# Side-chain replacements in a minibinder against aspartyl-tRNA amidotransferase

A lone phenylalanine is the only aromatic residue in the site considered here, a largely helical surface of aspartyl-tRNA amidotransferase from Eubacteriales. The rest of the site mixes nonpolar side chains with many charged ones.

Target sequence, possibly a single domain: MSKLADRLSEDFKAAMKNKDKDRKTVIQMVRAAVLQYEKDEQVEATDGDIMKIVEKEIKKRRELITEVADQRPEAAEEAKFEISILEDYLPEQLDEAELREIIQNTVNEIGASSMKDMGRVMKEVLAKVQGQADGSSISTIVKEILG

Starting 92-residue minibinder: DFDDDFDDDYDDAIEEELNKNPIAIMILDRAIQIYRRLDRELFKFVMRLGEILGIKDEEKVHKVARKLEKALRKIFEILFRILIRILYKLLQ

A model of the two together, with the target as the first chain:
């Protein structure tokens, strides 16, 4: 039994009880994405699967913010609010200094020395920080270290 | 929502029951996705009309777009409540 799936269900009921339409909608969208994933893959979603789905939902909203920035400030603020809701379902996020240290240590551990090693470094770092940093932040730092 | 003559507690109970059914969850999500797409297209359309009409005050055009988006949101909220009631009846 997935703990995140139970938490999503409980939080949906709480949002309904509190008349929090915005939170209810975001939670329902995540629950729908989890159900679609389970149907497509013919599996029961694990907490790891749900975290990946939540990360994807956050990425969609970050892309929207970039696209609409100055033209639709209210839409950008709404997307930022939705991201804050979604982040509650991920482990505590690493700050830049913590992330750099993990990436530098990983580069040293596997002997990576050039951009040819980018894929190996990314795979190892993503496994270590699952849910605590987004992929674009990781890739930026890896490029800085390997480049 | 208060002025819509709908019973909010009844509609909330129906929606909670529907959210026990995976098919209902996915249908309701699709409706939300369609609304969000229509909202984006409405905004683009209004901004395009401002360009075609030569309106130089972008903030004025932007305010009109926001007013129309608010109206669309109200219409969607009514339609969503109707959808919940229809879906509940169909799944009995």
């Amino acid at each position: 039994m997935s703990k995140l799936a139970d938490r999503l269900s409980e939080d949906f009921k709480a949002a309904m009880k509190n008349k929090d339409k915005d939170r209810k909608t975001v939670i329902q969208m995540v629950r729908a994405a989890v159900l679609q994933y389970e149907k497509d893959e013919q599996v029961e979603a694990t907490d790891g699967d749900i975290m990946k789905i939540v990360e994807k939902e956050i990425k969609k909203r970050r892309e929207l913010i970039t696209e609409v920035a100055d033209q639709r400030p209210e839409a950008a603020e709404e997307a930022k609010f939705e991201i804050s809701i979604l982040e509650d379902y991920l482990p505590e996020q690493l700050d830049e200094a913590e992330l750099r240290e993990i990436i530098q240590n990983t580069v040293n551990e596997i002997g990576a020395s050039s951009m040819k090693d980018m894929g190996r470094v990314m795979k190892e770092v993503l496994a270590k920080v699952q849910g605590q940093a987004d992929g674009s932040s990781i890739s930026t730092i890896v490029k800085e270290i390997l480049g | 929502d208060f002025d819509d003559d709908f019973d909010d507690d009844y509609d909330d109970a129906i929606e909670e029951e529907l959210n026990k059914n995976p098919i209902a969850i996915m249908i309701l999500d699709r409706a939300i996705q369609i609304y969000r797409r229509l909202d984006r297209e409405l905004f683009k359309f209004v901004m395009r009309l401002g360009e075609i009409l030569g309106i130089k005050d972008e903030e004025k055009v932007h305010k009109v777009a926001r007013k129309l988006e608010k109206a669309l949101r109200k219409i969607f909220e009514i339609l969503f409540r109707i959808l919940i009631r229809i879906l509940y009846k169909l799944l009995q």

Each variant is built on and compared with the baseline, the best design so far. All structures and binding effects are computed estimates that only experiment could confirm. Residues belong to the binder unless assigned to the target.

## M26H, D39Y, F43T and R66H

M26 rests against target L35 and Q36, and F43 against target Q71 and R72, while D39 and R66 form salt bridges with target R72 and E74, respectively. The predicted effect of replacing all four is to reduce binding. Both bridges disappear and H26 only grazes target Q36, so lost charge pairing and packing probably share the blame.

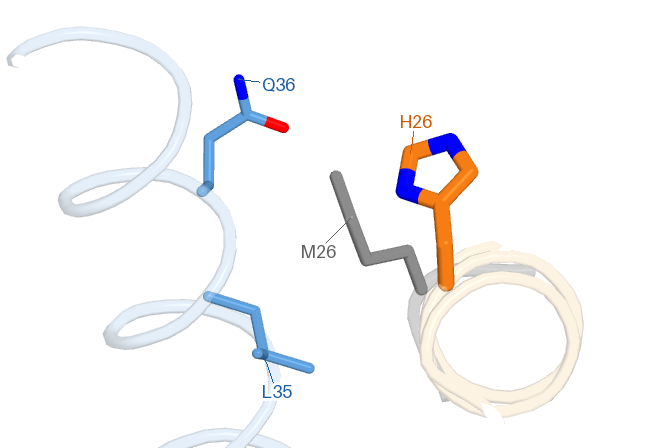
M26H beside target L35 and Q36, with the old side chain gray, the new one orange and target residues blue. Throughout, dashed lines are the polar contacts of just the one model drawn; the text counts only contacts that most of the models share.

## M26L and D29N

In helix 2, M26 lies on target L35 and Q36, and D29 on target A32. Once both are replaced, the binder is expected to grip about as tightly as the baseline. L26 trades target L35 for A32, and N29 adds target M29. Similar side-chain sizes may explain the tolerance.

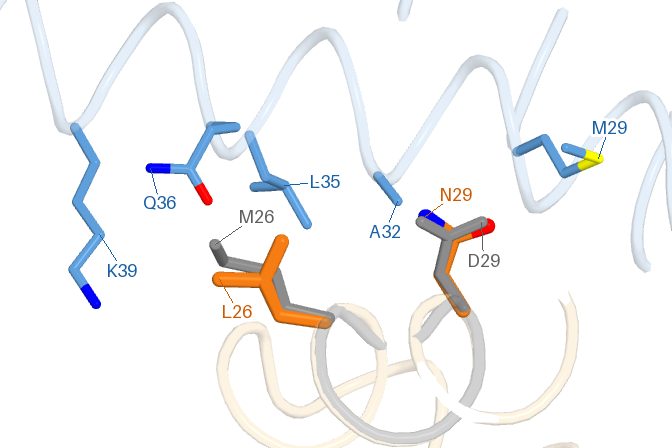
M26L and D29N with target M29, A32, L35 and Q36.

## H62Y and E77D

In helix 3, H62 hydrogen-bonds to the backbone of target Q71, and E77 scarcely reaches target K21. Computation predicts unchanged binding for this pair. Y62 shifts to target P73 and E74, hydrogen-bonding to the latter, and D77 bridges to target K21. The gains may simply offset the loss.

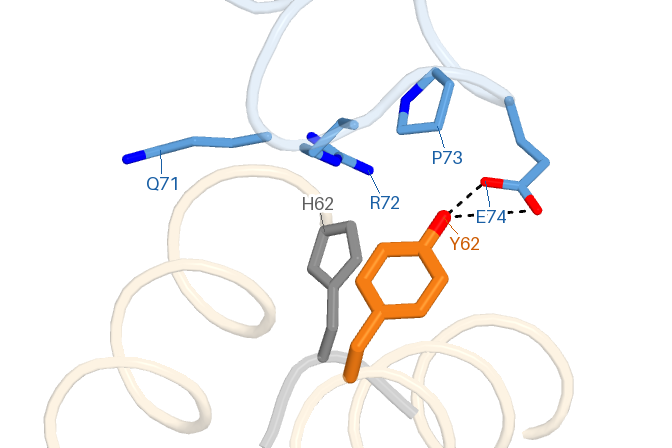
H62Y with target Q71, R72, P73 and E74.

## E16K, L28V and D39S

E16 brushes target K13 and M16, L28 brushes target Q28, and D39 pairs with target R72. Checked in silico, the variant looks like a downgrade. S39 loses the salt bridge, and contacts with target M16 and R31 thin out elsewhere. A lysine near target K13 may also be unfavorable.

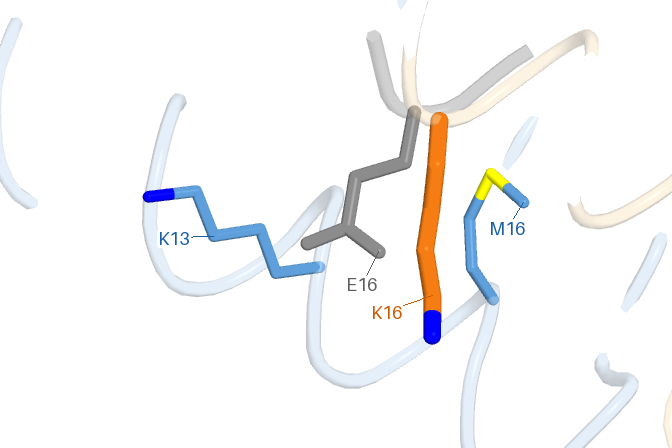
E16K with target K13 and M16.

## E16L, N19Q, R30K and F80Y

E16 lightly touches target K13 and M16, while N19 meets target F12 and hydrogen-bonds to target R31. R30 and F80 have no lasting contacts. In prediction, this set outperforms the baseline and takes its place.

L16 settles against target F12, K13 and M16, a patch whose ring and nonpolar chains plausibly suit leucine better than a carboxylate. The longer Q19 hydrogen-bonds to both target Q28 and R31. Either could contribute, but no replacement is isolated.

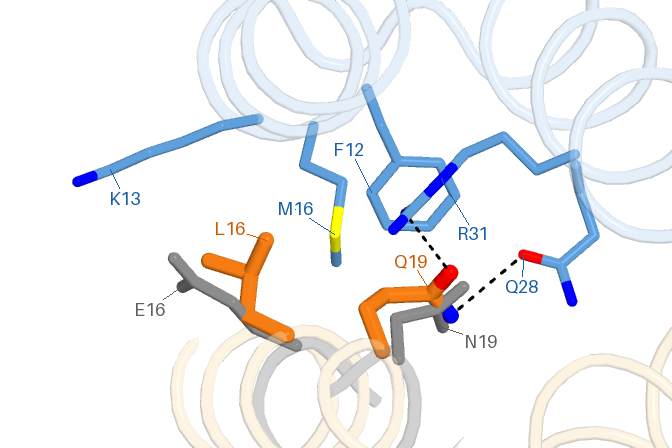
N19Q and E16L with target F12, K13, M16, Q28 and R31.

## E15Q, Q19G and F43V

E15 bridges to target K24, Q19 engages target F12, Q28 and R31, and F43 covers target Q71 and R72. The modelled effect is to reduce binding greatly. Q15 exchanges the bridge for a hydrogen bond, G19 offers only a backbone bond to target R31, and V43 loses target Q71. These losses probably accumulate.

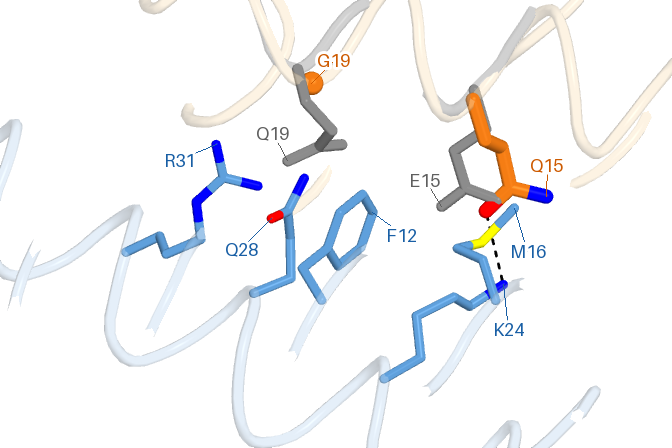
E15Q and Q19G with target F12, M16, K24, Q28 and R31.

## I23E and E69N

I23 has no persistent partner, whereas E69 pairs with target R72. With both replaced, the binder is predicted to grip more tightly, and it becomes the baseline. E23 bridges to target K39 and K44 to target E67, while N69 gives up its bridge. The charge pairs are redistributed, but the contacts do not establish which change matters.

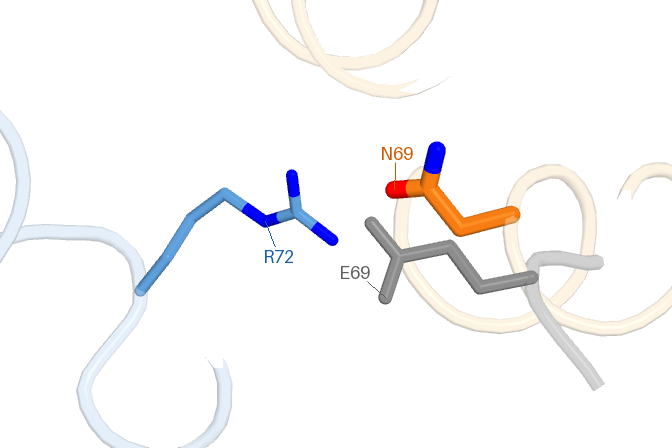
E69N with target R72.

## D4N and M26I

D4 makes no stable contact, and M26 leans on target L35 and Q36. The calculations predict that these replacements leave binding essentially unchanged. I26 loses target Q36 but retains target L35, suggesting that a shorter hydrophobic side chain suffices.

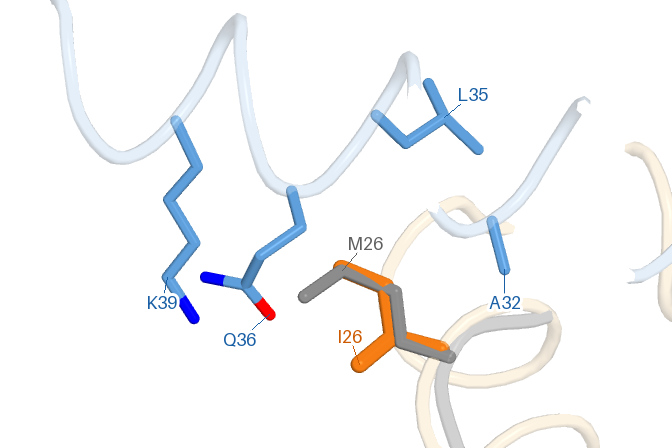
M26I with target A32, L35, Q36 and K39.

## D3A and I25V

D3 lacks a regular partner, while I25 sits against target R31, A32 and L35. In silico, the variant looks like an even trade. V25 keeps the latter two and adds a backbone hydrogen bond to target Q28, perhaps offsetting the lost bridge between D9 and target K19.

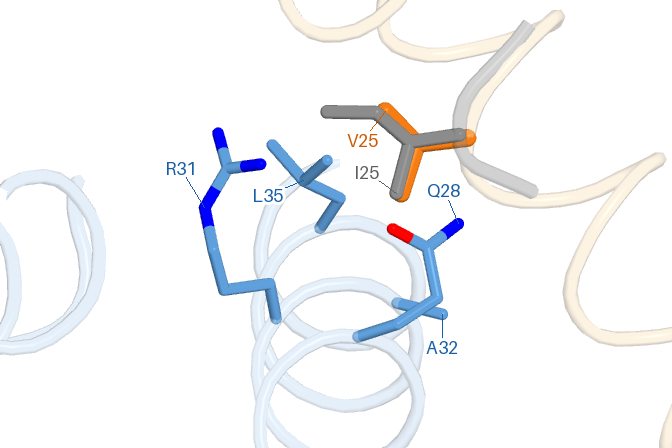
I25V with target Q28, R31, A32 and L35.

## E15R, L16A, D29E and Y80F

E15 pairs with target K24, L16 covers target F12 and K13, D29 meets target A32, and Y80 now hydrogen-bonds to target Q28. This set is predicted to underperform the baseline by a wide margin. The binder cannot be placed reliably, so its new contacts are unknown. Chemically, a reversed charge near target K24, lost nonpolar bulk, a longer residue 29 and a missing hydroxyl could all contribute.

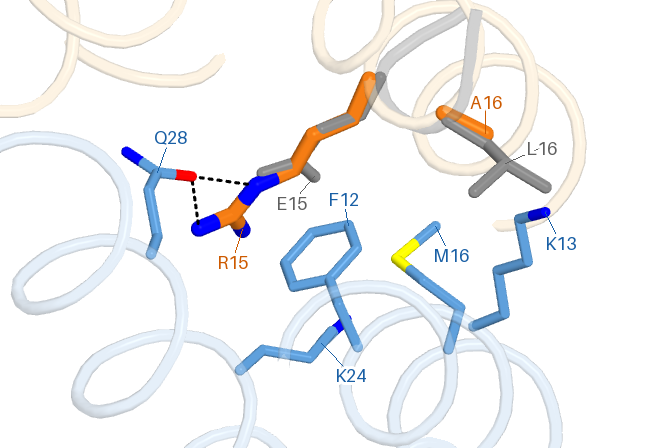
E15R and L16A with target F12, K13, M16 and K24.

## M26I, D29E, R36K and R40L

M26 touches target L35 and Q36, and D29 target A32. R36 lies across target M29 and bridges to target E82, despite nearby target R61, while R40 skims target L64, E67 and R72. The variant's computed effect is to reduce binding. K36 keeps the bridge but loses target M29, which E29 now touches. Poorer packing at 36 or crowding at 29 may be responsible.

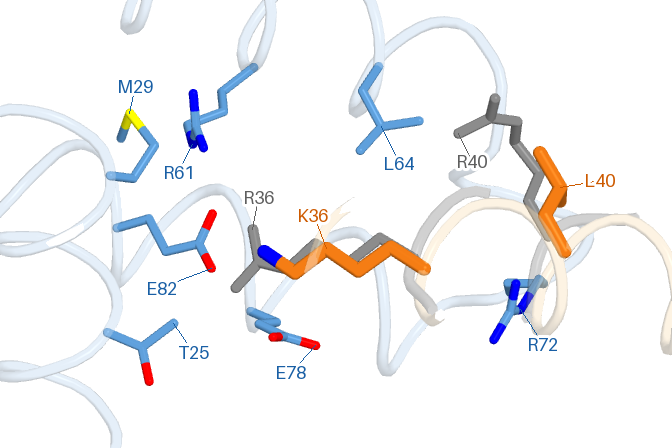
R36K and R40L with target M29, R61, L64, R72 and E82.

## I25P, R36Y, R40L and R66L

I25 contacts target R31, A32 and L35, and R36 target M29 and E82. R40 and R66 make only glancing contacts. Once these are replaced, the expected grip is looser. P25 retains only target L35 and Y36 loses the salt bridge, although L40 gains packing against target E67. Proline, lacking a backbone NH, may also disturb helix 2.

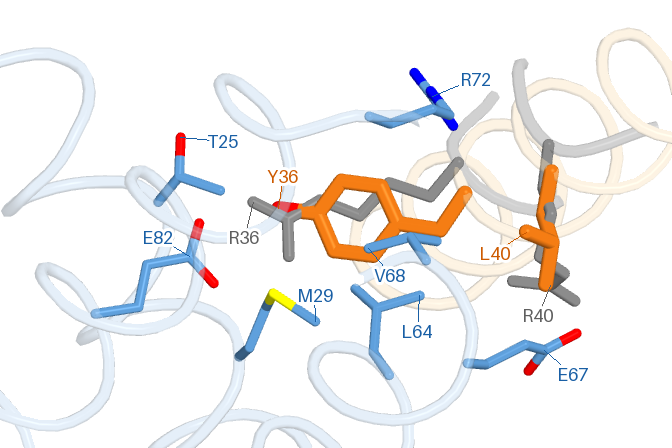
R36Y and R40L with target M29, L64, E67 and E82.

## D29I and F43Y

D29 faces target A32, and F43 rests on target Q71 and R72. Computation predicts much weaker binding for this pair. I29 spreads across target Q28, M29 and A32, yet I25 loses target R31, M26 loses target L35, and Y43 loses target Q71. A branched residue at 29 may displace its neighbors, though F43Y could also contribute.

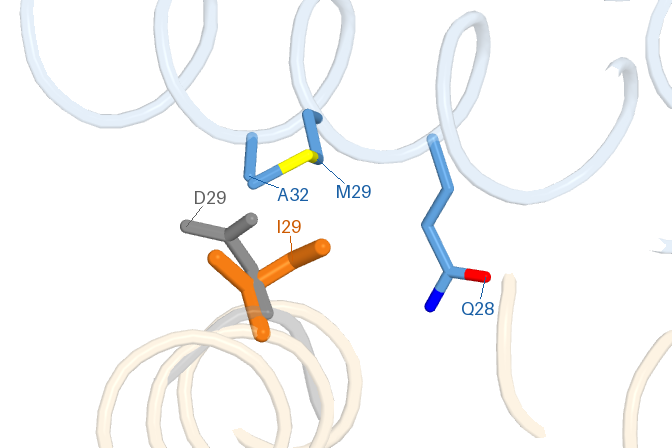
D29I with target Q28, M29 and A32.

## E23D and R40P

E23 pairs with target K39, while R40 only grazes target L64, E67 and R72. Examined in silico, the variant looks equivalent to the baseline. The bridges to target K39 and E67 vanish, as does Y80's hydrogen bond, suggesting that none is essential. New contacts from I25 to target Q28 and from I32 to target M29 may compensate.

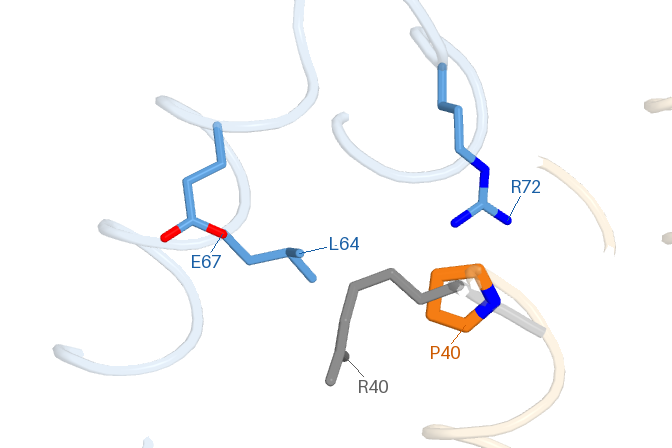
R40P with target L64, E67 and R72.

## I25V, M26I and D29G

I25, M26 and D29 together cover target R31, A32, L35 and Q36. This set is predicted to outperform the baseline and is carried forward. V25 and I26 preserve their predecessors' contacts, G29 hardly touches target A32, and I32 gains packing against target Q28 and M29.

Removing the side chain at 29 may let the helices sit closer together. I25V and M26I each appear in an earlier neutral variant, which hints at a role for glycine, but the three may act jointly.

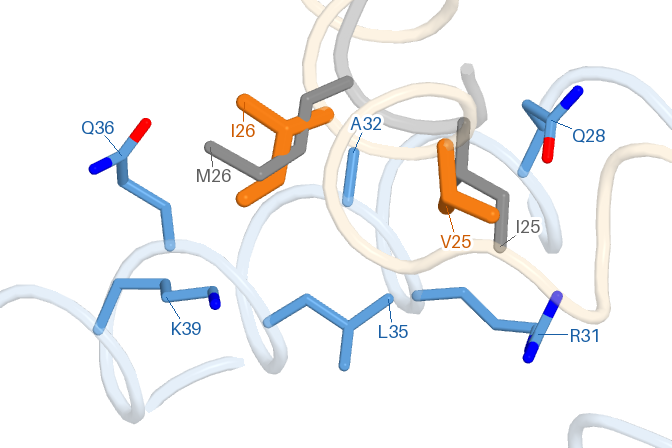
I25V and M26I with target R31, A32, L35 and Q36.

## G29F, R40Q, E77D and Y80W

G29 lies by target A32. In this baseline, R40 touches target L64 and bridges to target E67, E77 bridges to target K21, and Y80 hydrogen-bonds to target Q28. The predicted effect of the replacements is to reduce binding sharply. F29 contacts target M29 and A32, and Q40 bonds to target R72, but both bridges disappear, along with the bonds from residues 19 and 80 to target Q28. Bulk at 29 plausibly compounds these polar losses.

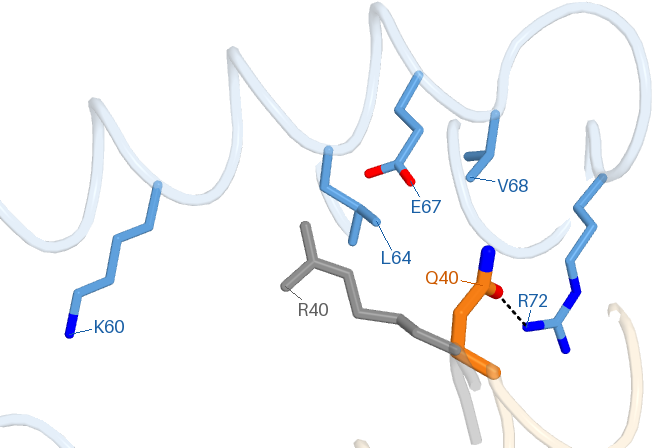
R40Q with target L64, E67 and R72.

## The resulting design

The best design is the I25V, M26I and D29G variant, which also inherits E16L, N19Q, R30K, F80Y, I23E and E69N. It is predicted to bind far better than the starting design, with a confidently modelled interface.

Final sequence: DFDDDFDDDYDDAIELELQKNPEAVIILGKAIQIYRRLDRELFKFVMRLGEILGIKDEEKVHKVARKLNKALRKIFEILYRILIRILYKLLQ

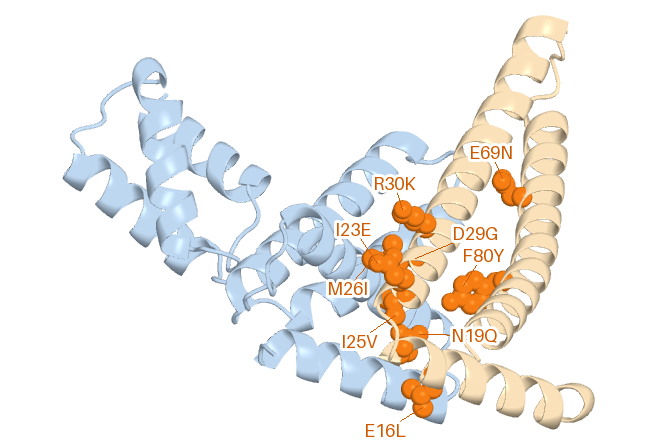
The final complex, with the target pale blue, the binder pale orange and side chains that differ from the start as orange spheres.

## What the predictions favor

Because every variant combines replacements, preferences at single positions remain inferences. On helix 1, the predictions favor leucine at 16 against target F12 and M16, and glutamine at 19 bonding to target Q28 and R31. Acidic residues at 9 and 12 meet target K19, and another at 15 meets target K24.

On helix 2, they favor aliphatic side chains at 25, 26 and 32 along the target surface around M29, A32 and L35, with glycine at 29. Arginine at 36 supplies both packing and a bridge to target E82, while aspartate at 39 and phenylalanine at 43 engage target R72. Contacts from positions 23, 40, 62 and 77 appear more negotiable.

The predictions disfavor enlarging position 29: asparagine is tolerated, but every variant with glutamate, isoleucine or phenylalanine there fares worse, even when that residue gains contacts. They also argue against removing the negative charge at 15 or 39, stripping the side chains at 16 or 19, and replacing R36, F43 or Y80.